# Fitting a nanobody to an anti-sigma factor antagonist

How does a binder cover a greasy patch while satisfying the polar groups around it? This site on a Pseudobutyrivibrio anti-sigma factor antagonist mixes leucine, isoleucine, methionine and phenylalanine with serines and charged residues. The structures and outcomes described here all come from computation, not measurement, so real binding may differ.

Target sequence: MTINEKIESDKIVLEVEGKIDSMTTPQLQDAILLSLQKMKNLEVDFAGVSYISSAGLRALLMGVKTAQSKQGSMVLLNVAEPVQEIFKMTGFSDIFVIK

Starting nanobody: QVQLVESGGGLVQAGDSLRLSCAASGRTSDDYLDGWFRQALGKEREFVAVIMWLVDRTYYTDSVKGRFTISRDNAKNTVYLQMNSLKPEDTAVYYCARINDLQFLVGRSTDAVDYWGQGTQVTVSS

Co-folded model of the target and the binder:
Amino acid sequence: MTINEKIESDKIVLEVEGKIDSMTTPQLQDAILLSLQKMKNLEVDFAGVSYISSAGLRALLMGVKTAQSKQGSMVLLNVAEPVQEIFKMTGFSDIFVIK
Amino acid sequence: QVQLVESGGGLVQAGDSLRLSCAASGRTSDDYLDGWFRQALGKEREFVAVIMWLVDRTYYTDSVKGRFTISRDNAKNTVYLQMNSLKPEDTAVYYCARINDLQFLVGRSTDAVDYWGQGTQVTVSS
């Protein structure tokens, strides 16, 4: 799994490539939390993401809660339909801001 | 490796209740789906119910909604299926299942199941 960070004036964008599973989730979780230490607004670009596990969902949920605690935001970008369907079936589409 | 052991099956009359248990050995998982399938004589194995460990979400096949309840006991690493208002068409071998792939929620295919139990017979007479 590859994560590219782009720092903008008021937000960080994380470009994620690969599967988000139990083996790769610690890398994603660390990147999200470190980004939210730097800025309160985060975008996570899912264009390269084809799969997400329960561990991945937990990491994203922690990210949302962390951003909210700083009165910022976490937005998911370019989420492919198979992953959007997982969010829908698990109830996380009501929690995540998806654009 | 995970091993799944079902218990609680038996012969009952229509309208009765049964509670099935599935004890898991091996790794406990907050990141998996555990569930129940059933196979009636001469039919394919079909989905009955599944529970997510992460968020306490449950899913049921339509024919059992309102009658069956899936639940879990984390301390015992055990999943339960409470079956109320049993009907003769509920007669089947019931299998415990563990599923690692959340894509199961979309397709509900037996091909997505990672581990099966040995099965327990439930027979409901009229």

Residues are numbered sequentially along each chain. Initially, the nanobody's CDR1 loop meets target Ser54, Ala55 and Arg58, CDR2 covers Met89, Thr90 and Phe92, and CDR3 reaches from Ser53 to Ile86 and Met89. Each candidate is made from, and compared with, the template: the best design so far.

## V106R

V106R, in CDR3, is predicted to strengthen binding and joins the template. Valine only grazes target Glu85 and Ile86, whereas arginine rests against both, reaches Pro82 and forms a salt bridge with Glu85. Its length and positive charge probably suit this acidic spot.

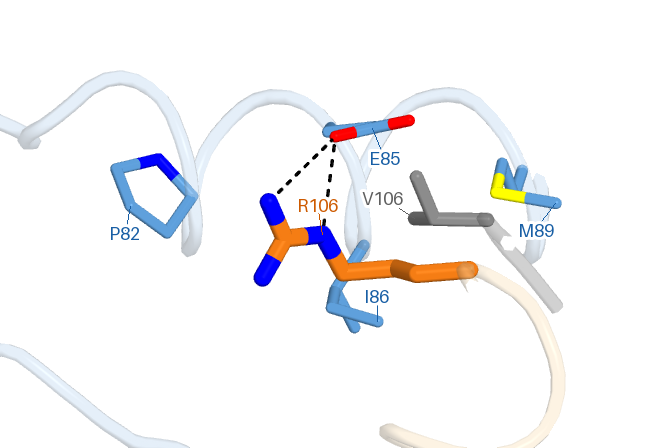
V106R, with the old side chain gray, the new one orange, and target Pro82, Glu85, Ile86 and Met89 blue. These views use one predicted model apiece and draw its polar contacts as dashes; a bond that most other predictions lack is treated as absent in the text.

## Q103R

With Q103R in CDR3, predicted binding is essentially unchanged, and the template stays. Glutamine lies against target Tyr51 and Ile86, while arginine merely brushes Ile86 and Met89. Contacts also shift elsewhere, with no net benefit.

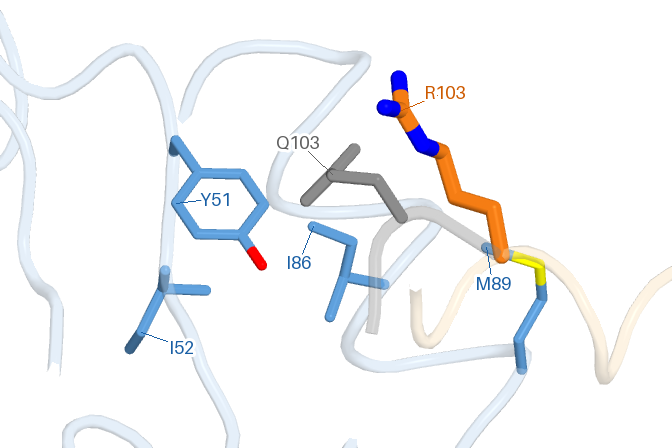
Q103R beside target Tyr51, Ile86 and Met89.

## Y32R

Y32R, in CDR1, scores level with the template and is not kept. Tyrosine has no consistent partner and arginine hardly reaches target Ser54, suggesting a peripheral position.

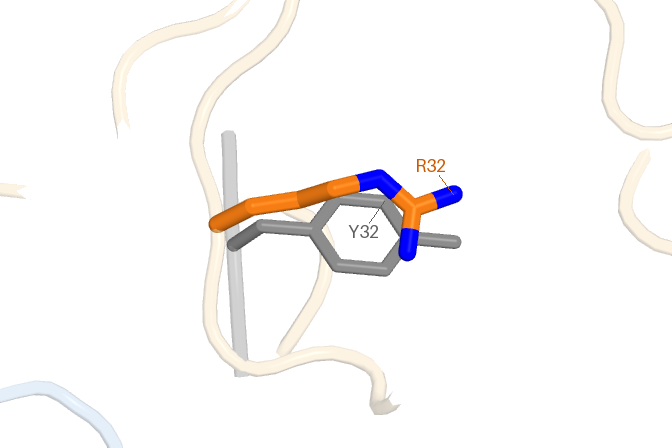
Y32R, with no target residue close enough to draw.

## D101Y

D101Y, in CDR3, is predicted to weaken binding greatly. Aspartate hydrogen-bonds to target Tyr51, and the variant has no reliable bound arrangement. A bulky ring may not fit where a small polar group does.

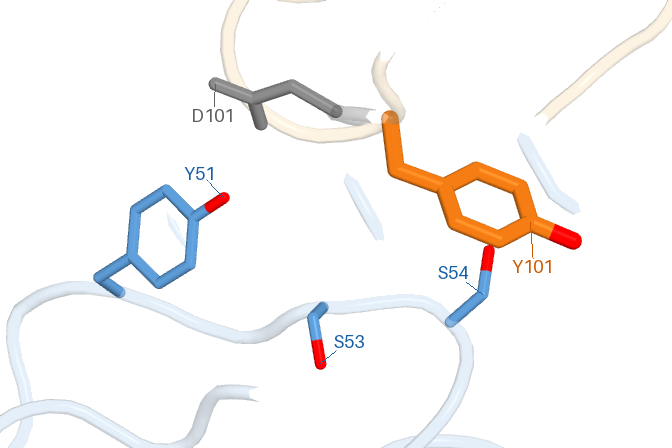
D101Y overlaid on the template's pose, near target Tyr51, Ser53 and Ser54.

## Y32H+V55E+Y59F+Q103Y

Y32H+V55E+Y59F+Q103Y ranks higher, and all four mutations enter the template. Binder Tyr103 keeps glutamine's contacts with target Tyr51 and Ile86 and adds Pro82. In CDR2, Glu55 retains target Phe92 and adds Leu61, while Phe59 loses the hydrogen bond to the target's Met89 backbone but leans on Met89 and Thr90. Binder His32 has no steady partner, and Asp31 loses its salt bridge to target Arg58. The broader packing may help, but no single mutation can take the credit.

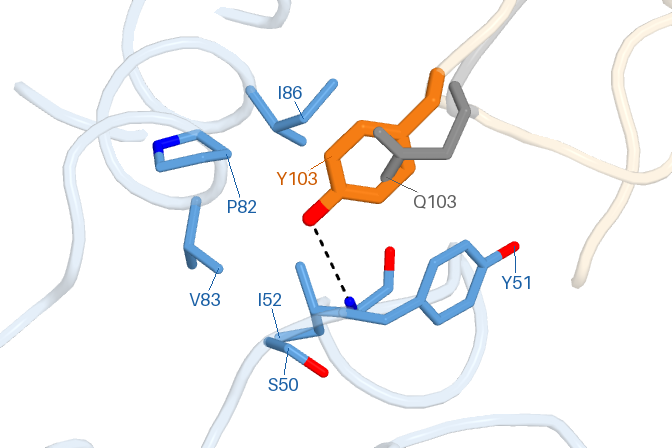
Q103Y among target Tyr51, Pro82, Val83 and Ile86.

## M52I+L54I+Y103M+R106V

Predicted binding is sharply reduced by M52I+L54I+Y103M+R106V, and no convincing complex emerges. In the template's CDR2, Met52 touches target Thr90, and Leu54 touches target Leu57, Arg58 and Phe92. Both change shape while CDR3 loses an aromatic ring and its partner for target Glu85, so the cause cannot be isolated.

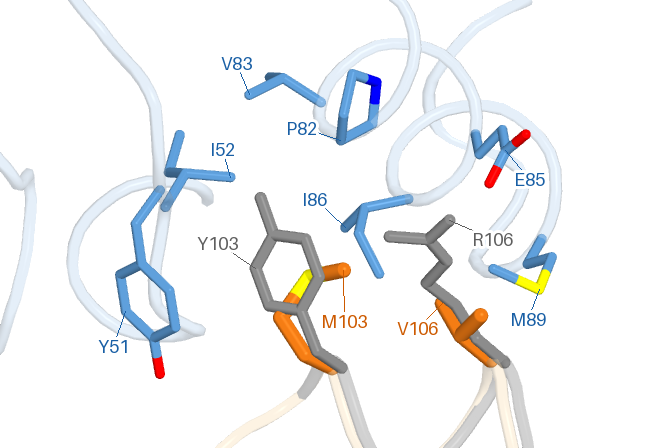
Y103M+R106V on the template's pose, with target Tyr51, Pro82, Glu85 and Ile86.

## S29D

S29D leaves predicted binding about the same and is set aside. Neither serine nor aspartate holds a contact with the target from this CDR1 position.

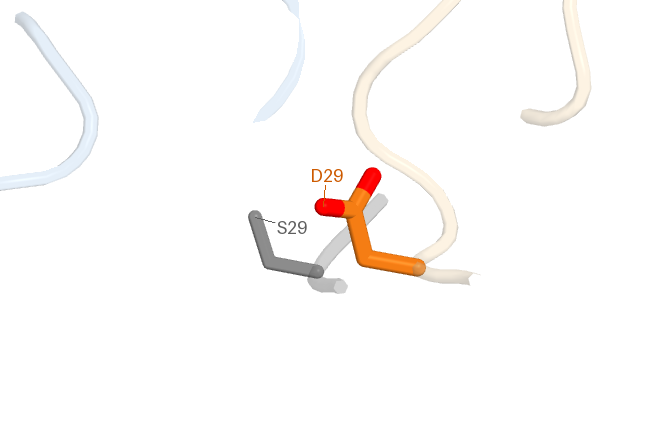
S29D, with no target residue near enough to show.

## L54F+D101T+L102G+R106V

L54F+D101T+L102G+R106V scores far below the template and cannot be placed with confidence. Glycine removes the CDR3 leucine that covers target Ser53, Ser54, Leu57 and Ile86, and valine cannot form the salt bridge to Glu85. The other mutations add bulk near target Leu57 and remove a charge near Tyr51. Any of these could contribute.

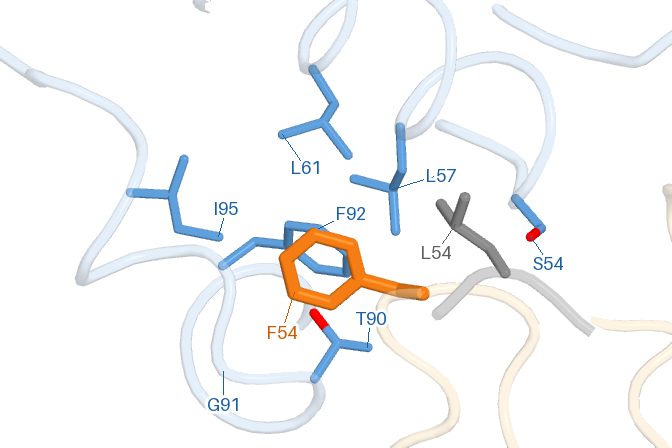
L54F superimposed on the template's pose, near target Leu57, Leu61 and Phe92.

## M52L

M52L ranks alongside the template, so methionine stays. Both side chains sit against target Thr90, suggesting that leucine is a fair hydrophobic substitute. A new salt bridge from binder Glu55 to target Lys65 is among the shifts elsewhere, but there is no overall gain.

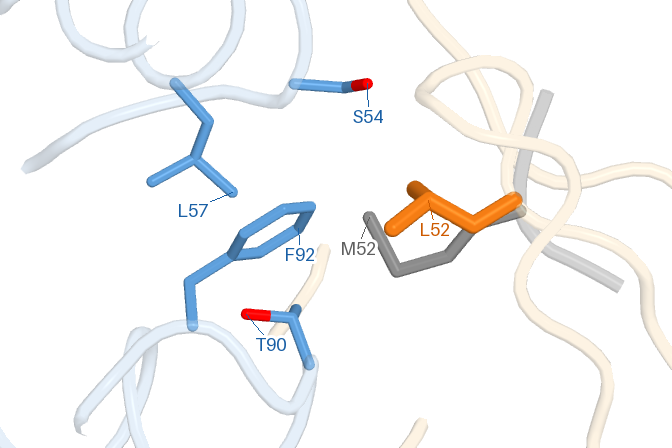
M52L facing target Ser54, Leu57, Thr90 and Phe92.

## F59W

The F59W candidate is predicted to bind more tightly and becomes the template. Phenylalanine offers only packing, against target Met89 and Thr90. Tryptophan keeps the Thr90 contact and hydrogen-bonds to the Met89 backbone, so a broad ring carrying a donor seems useful. Binder Asp31 and Leu102 also gain hydrogen bonds, to target Ser22 and Tyr51 respectively.

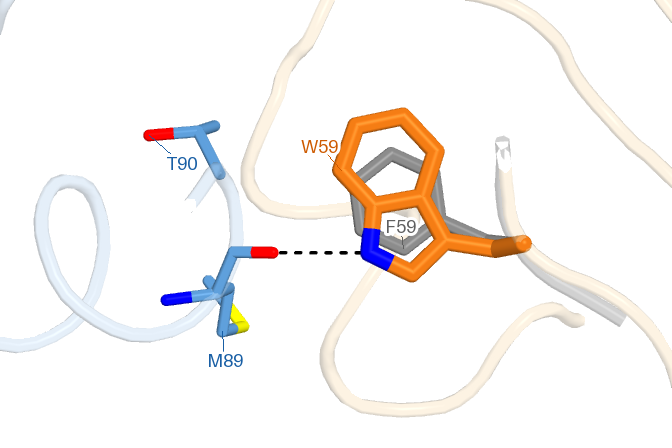
F59W next to target Met89 and Thr90.

## D31L+R57K+L102K+L105G

D31L+R57K+L102K+L105G ranks far lower, with no dependable binding geometry. Leucine cannot reproduce binder Asp31's side-chain hydrogen bonding around target Ser22, Ser53, Ser54 and Ala55. The candidate also replaces the CDR2 arginine bonded to the backbone of target Thr90 and Gly91, puts a charge near Ile86 and removes a CDR3 leucine covering Met89. Their separate costs are unknown.

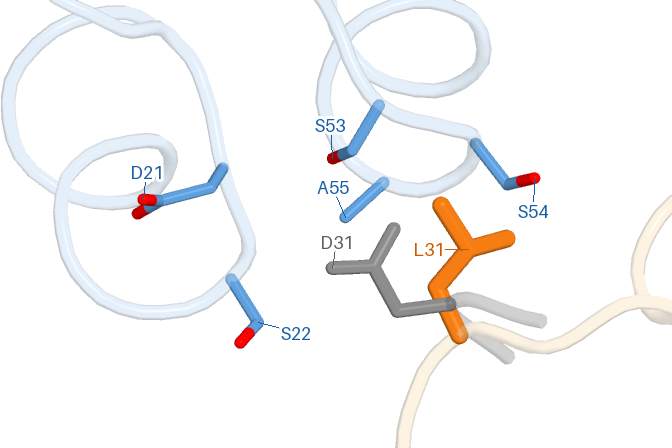
D31L laid onto the template's pose, beside target Ser22, Ser53, Ser54 and Ala55.

## Y103E

Y103E is predicted to weaken binding. Tyrosine nestles against target Tyr51, Pro82 and Ile86 and hydrogen-bonds to the Pro82 backbone. Glutamate only skims Pro82, Ile86 and Met89, and binder Leu102 loses its bond to target Tyr51. This largely nonpolar surface appears to prefer the ring.

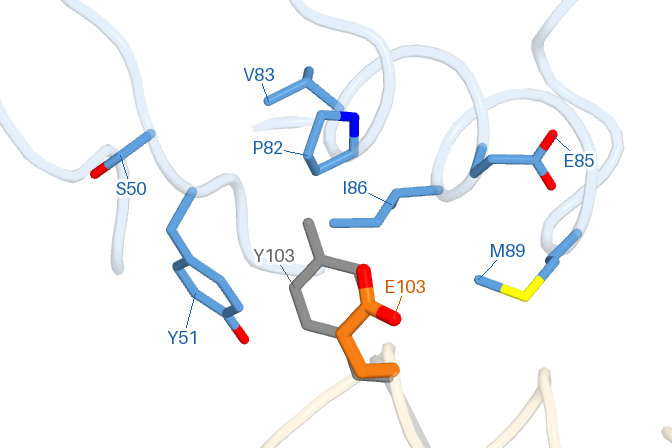
Y103E with target Tyr51, Pro82, Glu85 and Ile86.

## L102F

L102F scores below the template. Phenylalanine preserves leucine's contacts with target Tyr51, Ser53 and Ile86 and adds Ser54, Leu57 and Thr90. However, binder Asp31 loses its bond to the target's Ser54 backbone and its packing against Ala55. The larger ring may gain surface at the expense of that polar network.

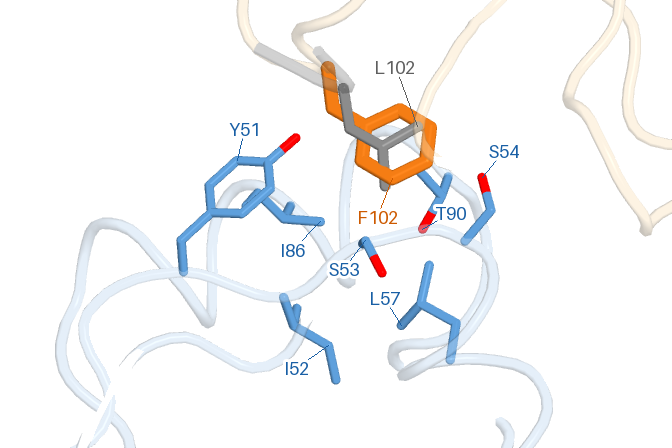
L102F amid target Tyr51, Ser53, Ser54, Leu57 and Ile86.

## L105V

Predicted binding falls steeply with L105V. Leucine rests on target Met89, whereas the valine variant finds no well-defined placement. A shorter side chain that branches next to the backbone may fit poorly here.

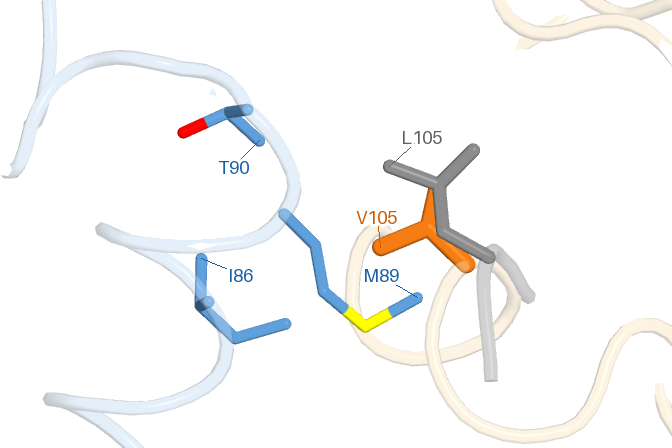
L105V near target Ile86, Met89 and Thr90.

## M52Y

The M52Y candidate is predicted to bind much more weakly, and its position on the target is uncertain. Methionine fits among target Ser54, Thr90 and Phe92. Since an earlier template tolerates leucine, tyrosine is plausibly too large or too polar.

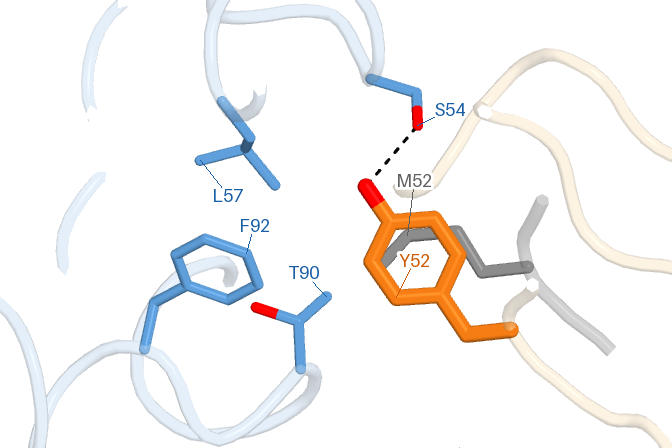
M52Y beside target Ser54, Leu57, Thr90 and Phe92.

## L105I

L105I ranks far below the template. Isoleucine touches target Met89 just as leucine does, so the contacts do not explain the drop. Like valine, it branches at the beta carbon, which hints that shape matters.

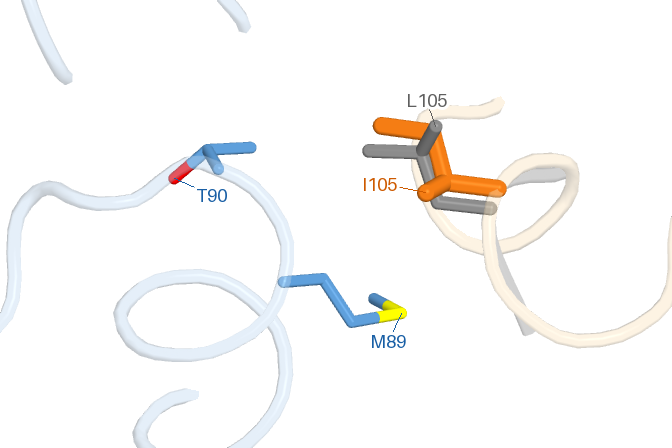
L105I alongside target Met89 and Thr90.

## D30E+D31S+L54H+L105K

D30E+D31S+L54H+L105K greatly reduces predicted binding and yields no trustworthy complex. Binder Asp30 has only glancing contacts, but Asp31 makes a network of hydrogen bonds. The two leucines, which cover target Leu57, Arg58 and Met89, both become polar. The damage could come from several places.

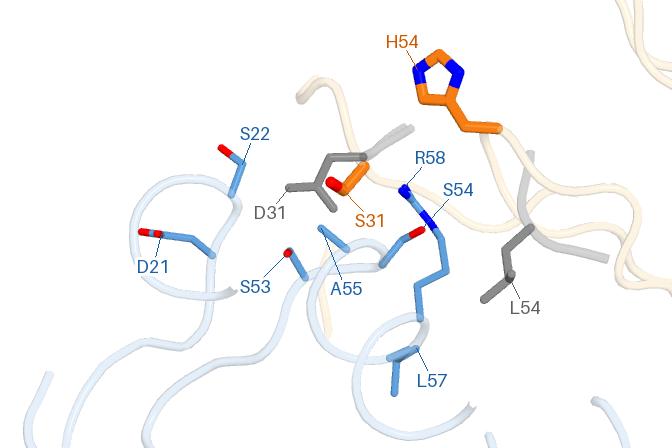
D31S+L54H near target Ser22, Ser54, Leu57 and Arg58.

## W59Y

W59Y, which restores the starting residue, scores far below the template. Tyrosine hydrogen-bonds to the backbone of target Met89 and Thr90 but lacks tryptophan's packing on Thr90, and binder Tyr103 loses hold of target Pro82. In this setting, a donor apparently cannot make up for the smaller ring.

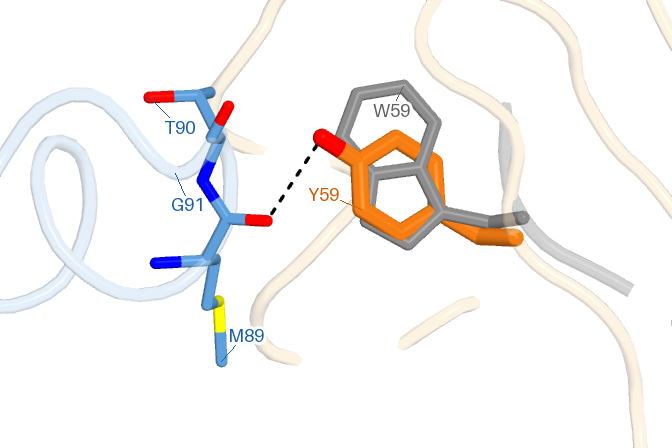
W59Y with target Met89, Thr90 and Gly91.

## E55V

E55V, another reversion, improves predicted binding and is kept. Glutamate makes only faint contact with target Leu61 and Phe92, while valine settles against Arg58 and Phe92, probably a better nonpolar match. A mutation that arrives in a favorable group can therefore still be worth undoing.

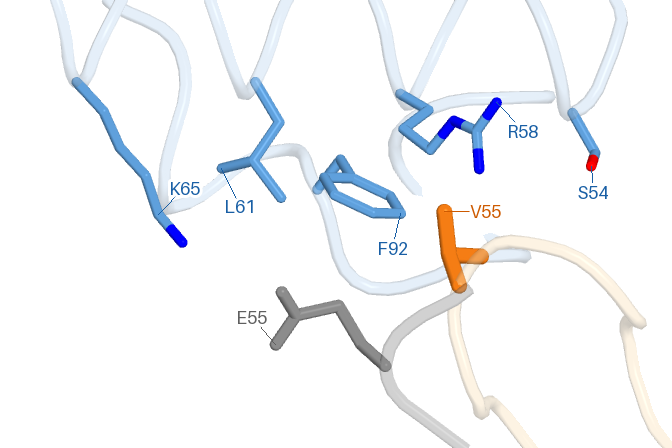
E55V facing target Arg58, Leu61, Lys65 and Phe92.

## Y32H+F59W+Q103Y+V106R along the template's path

The best design overall differs from the start by Y32H+Y59W+Q103Y+V106R, having reached Trp59 by way of phenylalanine. It ranks far above the starting nanobody, although its predicted interface is only moderately confident.

Final sequence: QVQLVESGGGLVQAGDSLRLSCAASGRTSDDHLDGWFRQALGKEREFVAVIMWLVDRTWYTDSVKGRFTISRDNAKNTVYLQMNSLKPEDTAVYYCARINDLYFLRGRSTDAVDYWGQGTQVTVSS

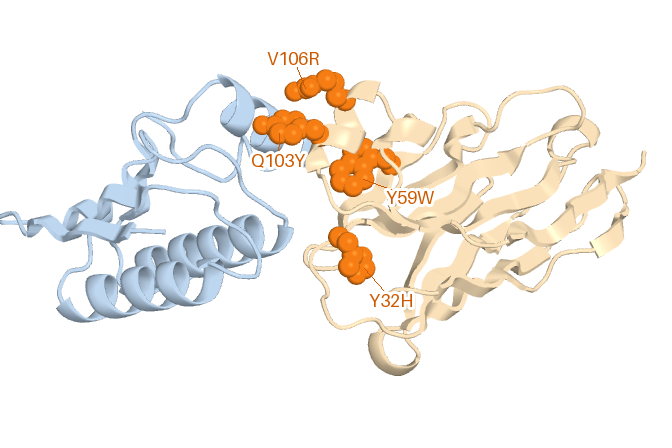
The final complex, with the target pale blue, the nanobody pale orange and side chains that differ from the start as orange spheres.

## What this target wants from a binder

The predictions favor aromatic side chains that both pack and bond to backbone: binder Trp59 at target Met89 and Thr90, and binder Tyr103 at target Tyr51, Pro82 and Ile86. They also favor Arg106 opposite target Glu85, and aspartate over tyrosine at binder position 101.

The preferred nonpolar residues are moderate in size. On the binder, that means methionine or leucine at 52, valine at 55, and leucine at 102 and 105. Binder Asp31 bonds to the target's serine-rich patch, Leu54 lies against target Arg58, and Arg57 bonds to the target's Thr90 backbone. These three look worth keeping, though none is mutated alone.

The modelled results argue against tyrosine at binder position 52, phenylalanine at 102, glutamate at 55 or 103, and beta-branched residues at 105. Side-chain shape appears to count for more than simply touching more of the target.